# Fitting a nanobody to a STAS domain

The nanobody covers a largely helical surface, with adjoining loops, on a STAS domain-containing protein from Streptomyces.

Target sequence: MTVDPRRSSPTTAPVRIAEADGHHAVLTFSGDLDAPALRVLEEILLDHRLREPTAWTLDMTGLRHIDLACAYALLRAVTETPEREIAITVRGARPAVHRTLRHAGVDTVATFEH

Starting nanobody: DVQLVESGGGVVQPGGSLRLSCVASGYTGPIFLAGWYRQAPGKEREKVAHIYSNGRTRYADSAKGRFTISRDESKNTVYLQMNSLRPEDTAAYYCRAFYEDLIESYWGQGTLVTVSS

Here is the predicted structure of the unmutated complex.
Amino acid sequence: MTVDPRRSSPTTAPVRIAEADGHHAVLTFSGDLDAPALRVLEEILLDHRLREPTAWTLDMTGLRHIDLACAYALLRAVTETPEREIAITVRGARPAVHRTLRHAGVDTVATFEH
Amino acid sequence: DVQLVESGGGVVQPGGSLRLSCVASGYTGPIFLAGWYRQAPGKEREKVAHIYSNGRTRYADSAKGRFTISRDESKNTVYLQMNSLRPEDTAAYYCRAFYEDLIESYWGQGTLVTVSS
Repeated sequence: MTVDPRRSSPTTAPVRIAEADGHHAVLTFSGDLDAPALRVLEEILLDHRLREPTAWTLDMTGLRHIDLACAYALLRAVTETPEREIAITVRGARPAVHRTLRHAGVDTVATFEH
Repeated sequence: DVQLVESGGGVVQPGGSLRLSCVASGYTGPIFLAGWYRQAPGKEREKVAHIYSNGRTRYADSAKGRFTISRDESKNTVYLQMNSLRPEDTAAYYCRAFYEDLIESYWGQGTLVTVSS
């Protein structure tokens, strides 16, 4: 019998870089981004493929839940990255996810799409 | 509770300048993110400028080069210096602040800026 599934990540990562080129990156989110996912999220946000693009799309259509710590990690990755301004688009965030992102200030750097 | 009070709005001719202030009270913890928004009559509220805890700033395209956001932590105050004002800058201006120790963001009641001949 598996223990708490939230402590044991499934084979599918909760966040991945689906596409990245020198101009644009797409990150795909799924499941729950909470305490067990924070380290994985932070590692993805430091991935070298995210250093050059000036536009990120955050596809959150598969994201059921995000806690405030993970939302702050998103904001800090964008605002603490050197010298260039990254344009963020969030797609498909459910109302609860959108609300948490707004509370963390992600709406200050992002445009939200359906 | 946190209260944000904007001041410095008024009537100014095109090309003029105004400095808006947003004074925070009711909580003394650090602000990690603050910004200014505006809403013209009949339009949606839009972002104008933000300042983050690391000192980085972001501006709307309409504000770049003309507006400067800054803050004075010793006075719990966030400023918006608005230069080269245009009639399309006419709006109610609102301050928004985020605190490290609080989960809600807070809004002021607004200060009116009118740019007209």

All structures and effects are computed rather than measured, with each outcome drawn from how the predicted interfaces compare. Each mutant is made from the template, the best design so far, and judged against it. Residues belong to the nanobody unless marked as the target's, and numbering is sequential along each chain.

## L33N + F98E

Can two hydrophobic residues turn polar, as in L33N + F98E? Predicted affinity is far lower. In CDR3, F98 lies against target H103, A104, G105 and T108, while L33 in CDR1 only grazes the surface. The mutant cannot be placed reliably, perhaps because glutamate brings a negative charge near target D107.

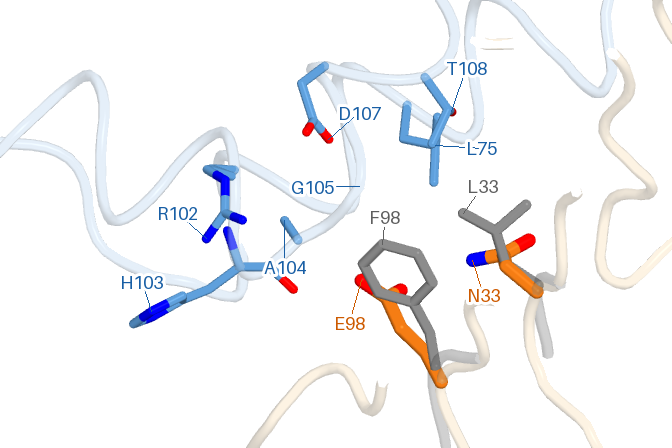
L33N + F98E laid onto the template's pose, with old side chains gray, new ones orange and target residues, including A104 and T108, blue. These views use one predicted model apiece and draw its polar contacts as dashes; the text follows the consensus of the predictions, so the two can differ.

## Y52N + R56S

What follows when Y52N + R56S shortens two CDR2 side chains? The mutant ranks far lower. Y52 rests on target T79 and V109 and hydrogen-bonds to target T108, while R56 bonds to the target backbone at T79 and T81. The replacements probably fall short, though their positions are uncertain.

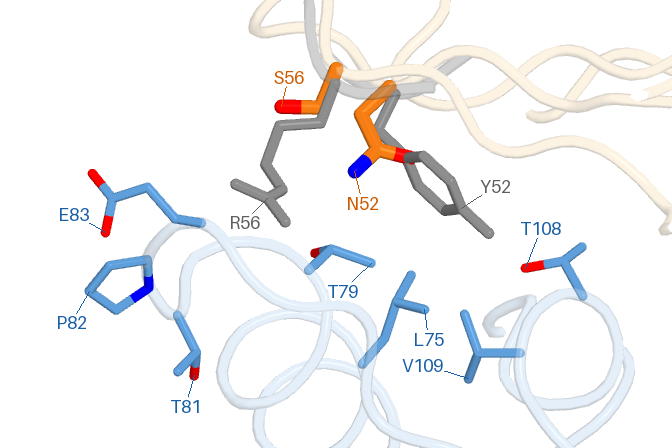
Y52N + R56S overlaid on the template's pose, near target T79, T81 and T108.

## R56K + R96Q

How does exchanging two arginines through R56K + R96Q fare? It is predicted to weaken binding greatly, and no dependable pose emerges. Lysine keeps the charge at 56, but glutamine cannot reproduce the salt bridge from R96 in CDR3 to target D107, a plausible cause.

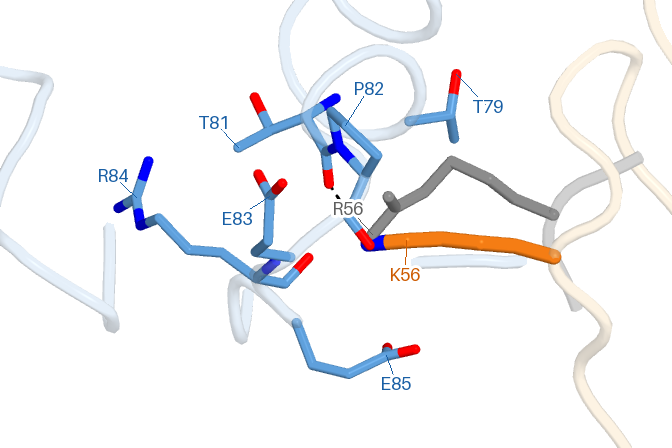
R56K beside target T79, T81 and P82.

## F32V + L33N

What does F32V + L33N do in CDR1? This mutant scores below the template. F32 sits against target Y72, whereas V32 finds no lasting partner, and N33 remains marginal, like the leucine. Although Y52 gains packing on target T108, the missing ring may matter more.

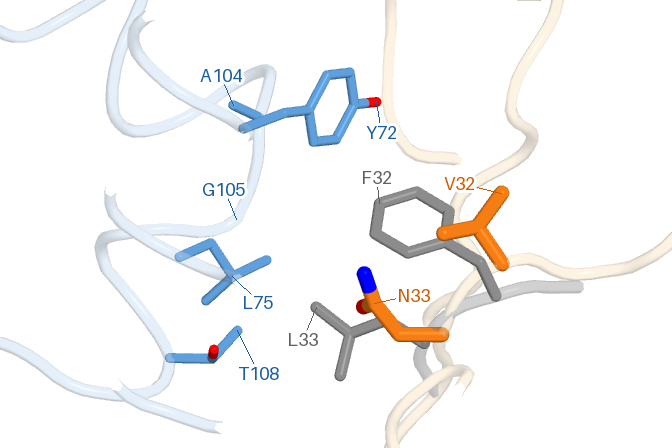
F32V + L33N with target Y72, L75 and A104.

## F32Y + R56K

Does the conservative pair F32Y + R56K make a difference? Predicted affinity is higher. Y32 stays against target Y72 and adds a hydrogen bond to the backbone of target A104. K56 trades arginine's backbone bonds for packing on target P82, and L33 settles onto target G105. The new hydroxyl is a likely contributor, though it is not tested alone. Both substitutions enter the template.

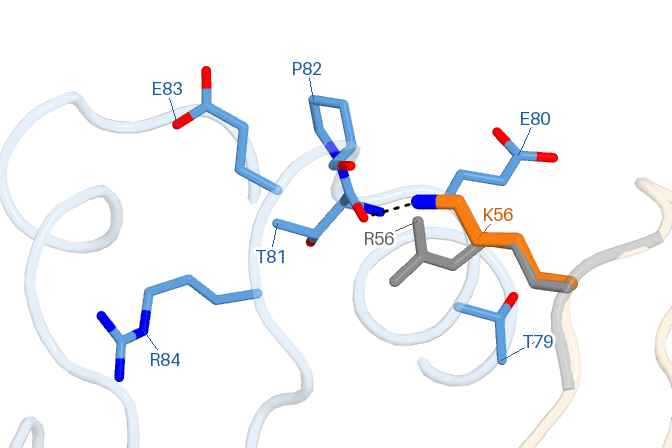
R56K near target T79, T81 and P82.

## Y32K + F98N

Can flexible or polar side chains stand in for rings in Y32K + F98N? The mutant is predicted to bind far more weakly. Its placement is unresolved, but it lacks the flat faces that cover target Y72 and the stretch around target G105, which presumably costs packing.

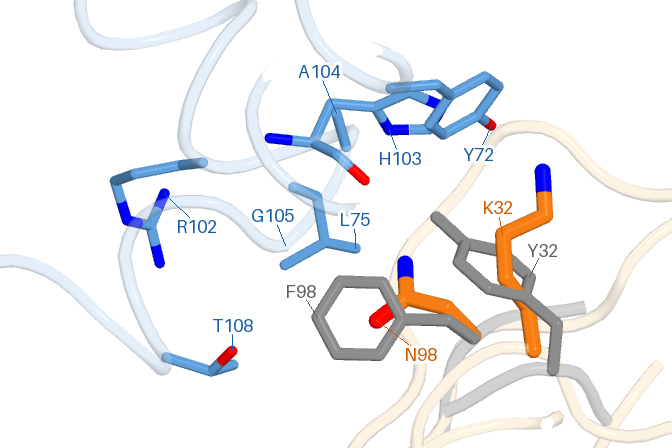
Y32K + F98N superimposed on the template's pose, by target Y72, A104 and G105.

## Y52T + R96N

What about the smaller polar residues of Y52T + R96N? They score far below the template, with no trustworthy pose. Y52 spans target L75, T79 and V109, while R96 pairs with target D107 and bonds to the backbone of target R102. Threonine probably lacks the reach, and asparagine lacks the charge.

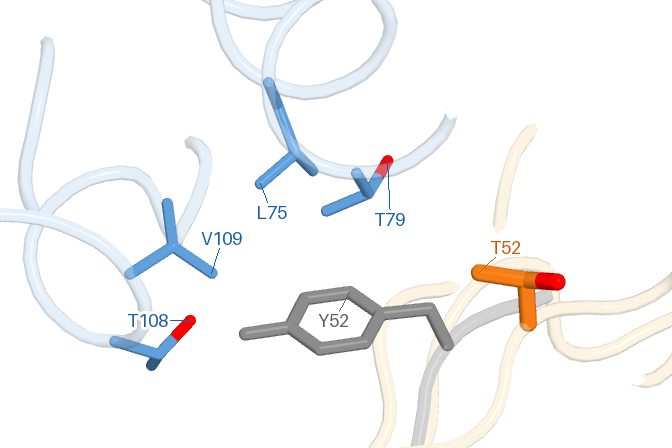
Y52T among target L75, T79, T108 and V109.

## L33D + K56Q

How does a shift toward negative charge with L33D + K56Q play out? Predicted affinity falls sharply. In the template, L33 meets target G105 and K56 meets target P82. The mutant has no clear pose, but burying aspartate at an uncharged contact would be costly.

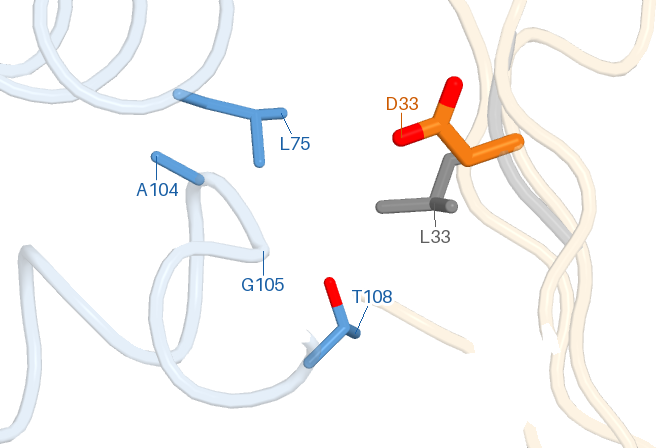
L33D laid onto the template's pose, near target L75 and G105.

## Y52R + N54G

Does CDR2 accommodate Y52R + N54G? The pair ranks far lower and cannot be docked with confidence. Arginine is long but may fit poorly where tyrosine's ring meets target L75 and V109. Glycine also removes the side chain with which N54 bonds to the backbone of target T79.

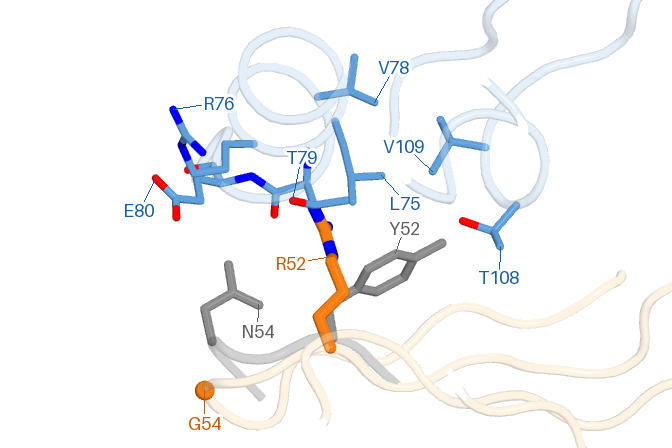
Y52R + N54G overlaid on the template's pose, beside target L75, T79 and V109.

## N54G + L102V

What happens with N54G + L102V? Predicted affinity is about the same, and the template stays. G54 gives up the bond to target T79, and neither residue at 102 makes steady contact. The N54 bond thus looks dispensable, which implicates Y52R in the previous mutant.

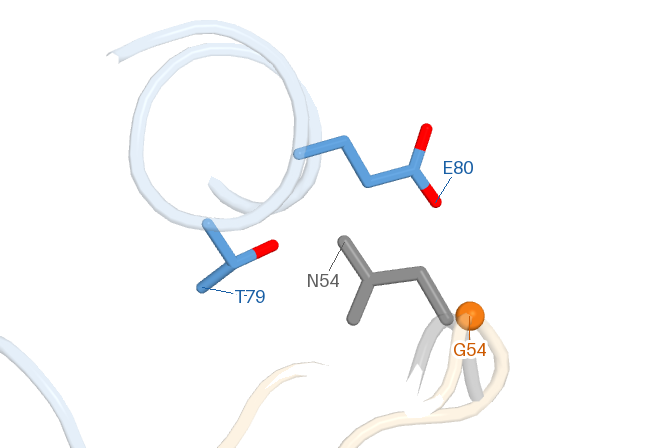
N54G beside target T79 and E80.

## Y32G + F98L

Where does trimming both rings with Y32G + F98L lead? The mutant scores far below the template. G32 loses target Y72 and A104. L98 touches both but leaves target G105 and T108, and Y52 slips off target V109. Leucine apparently cannot make up for two missing rings.

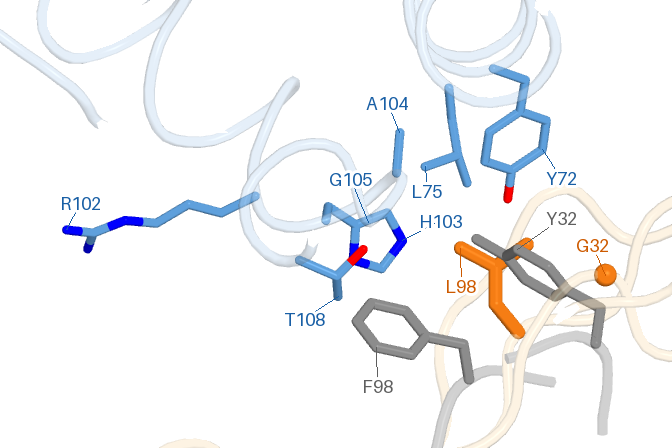
Y32G + F98L with target Y72, A104, G105 and T108.

## K56R + D101G

How does K56R + D101G compare? It is predicted to strengthen binding. R56 hydrogen-bonds to the target backbone at T79 and P82, where lysine only leans on the proline. Position 101 has no steady contact before or after, so glycine could act through loop shape or charge. Either substitution may be responsible, and both are carried forward.

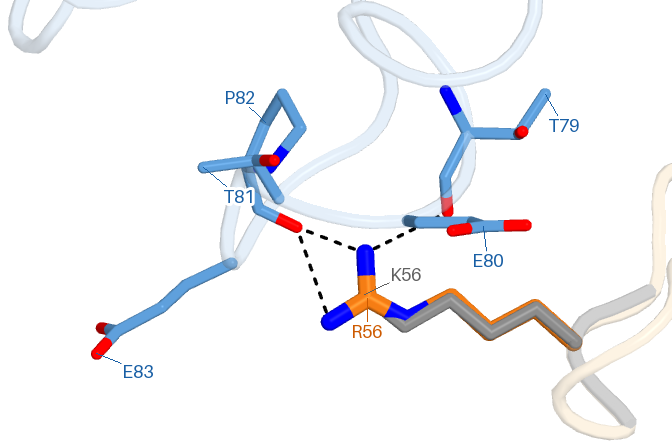
K56R next to target T79 and P82.

## N54G + Y99F

What comes of N54G + Y99F? The mutant ranks higher and becomes the template. G54 loses the bond to target T79, and position 99 has no lasting contact either way. Elsewhere, I103 gains packing on target H103, while R96 loses its bond to the backbone of target R102. The contacts do not clearly explain the gain, though CDR3 may have shifted.

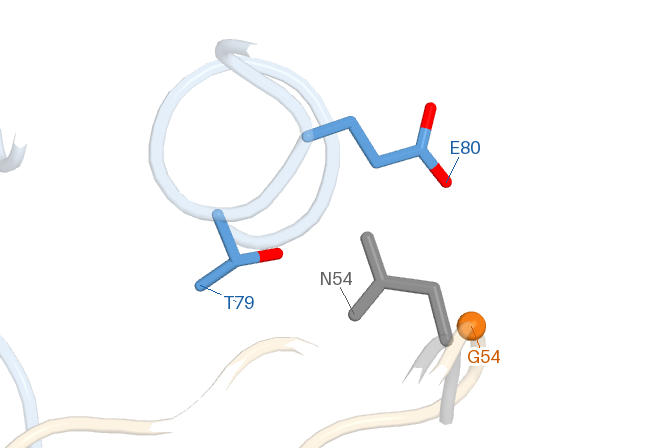
N54G with target T79 and E80.

## Y32I + R96I

Can branched hydrophobic residues serve, as in Y32I + R96I? Predicted affinity is much lower, and the pose is uncertain. Isoleucine's side chain can supply neither the hydrogen bond to target A104 nor the salt bridge to target D107, which may explain the drop.

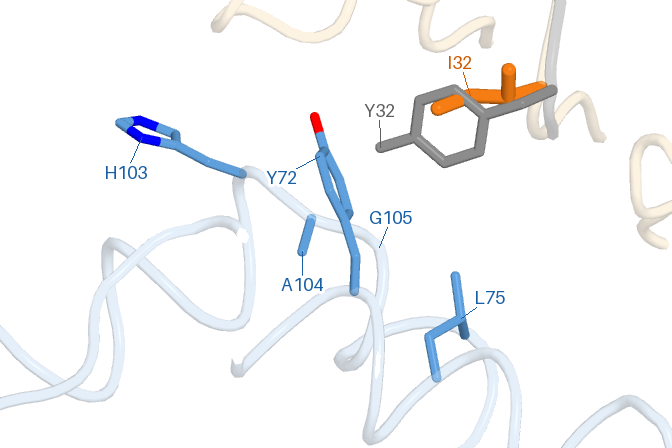
Y32I superimposed on the template's pose, near target Y72 and A104.

## R96I + F98L

How does CDR3 respond to R96I + F98L? The mutant is predicted to bind much more weakly. No reliable pose is found, but it plausibly loses both the charge pairing with target D107 and the ring's fit over target A104, G105 and T108.

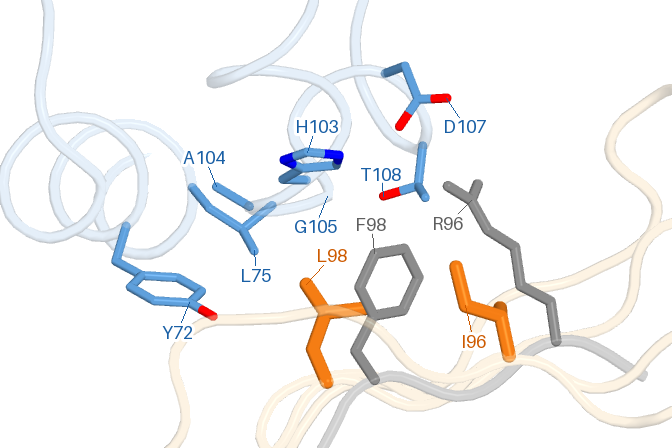
R96I + F98L by target A104, G105, D107 and T108.

## L33D + F98Y

What if a ring stays at 98, in L33D + F98Y? This pair ranks far below the template, without a settled pose. L33 and F98 both contact target G105, where a carboxylate or an extra hydroxyl may be hard to bury. Since L33D also appears in an earlier large drop, tyrosine's own effect remains open.

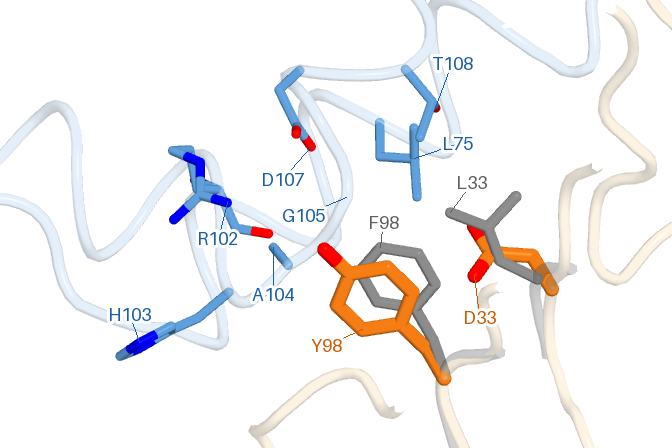
L33D + F98Y laid onto the template's pose, around target A104, G105 and T108.

## L33N + R58K

Is L33N + R58K tolerated? It is predicted to weaken binding greatly, leaving the placement in doubt. R58 lies along target E85 and V109 and bonds to the backbone of target I86. Lysine may not match that geometry, and asparagine may not replace the packing of L33 on target G105.

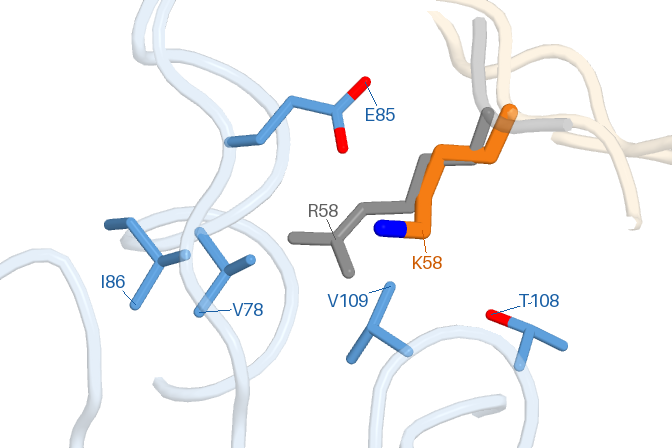
R58K near target E85, I86 and V109.

## What the predictions favor

The best design carries F32Y + N54G + Y99F + D101G, with R56 restored. It ranks far above the start, and its interface is predicted with confidence.

Final nanobody: DVQLVESGGGVVQPGGSLRLSCVASGYTGPIYLAGWYRQAPGKEREKVAHIYSGGRTRYADSAKGRFTISRDESKNTVYLQMNSLRPEDTAAYYCRAFFEGLIESYWGQGTLVTVSS

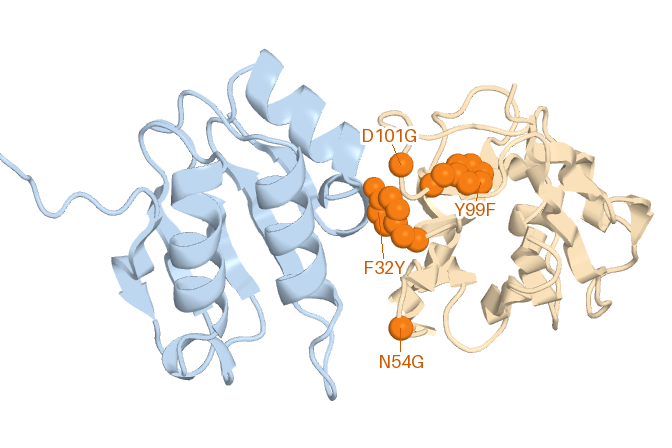
The final complex, with the target pale blue, the nanobody pale orange and side chains that differ from the start as orange spheres.

The predictions favor an aromatic core: tyrosine at 32 for target Y72 and A104, tyrosine at 52 for target L75, T79, T108 and V109, and phenylalanine at 98 for target A104, G105 and T108. Hydrophobic L33 and I103 add packing on target G105 and H103, respectively.

Around that core, they favor long, basic side chains. R96 pairs with target D107, while R56, R58 and K47 bond to the target backbone. Lysine at 56 also appears in an improved design. Framework K47 and H50 both touch target T108 but are never varied.

Positions 54, 99, 101 and 102 appear to leave room for change. The predictions argue against removing the core rings, neutralizing R96, or putting asparagine or aspartate at 33. Because every mutant changes two residues, each single-position preference remains an inference.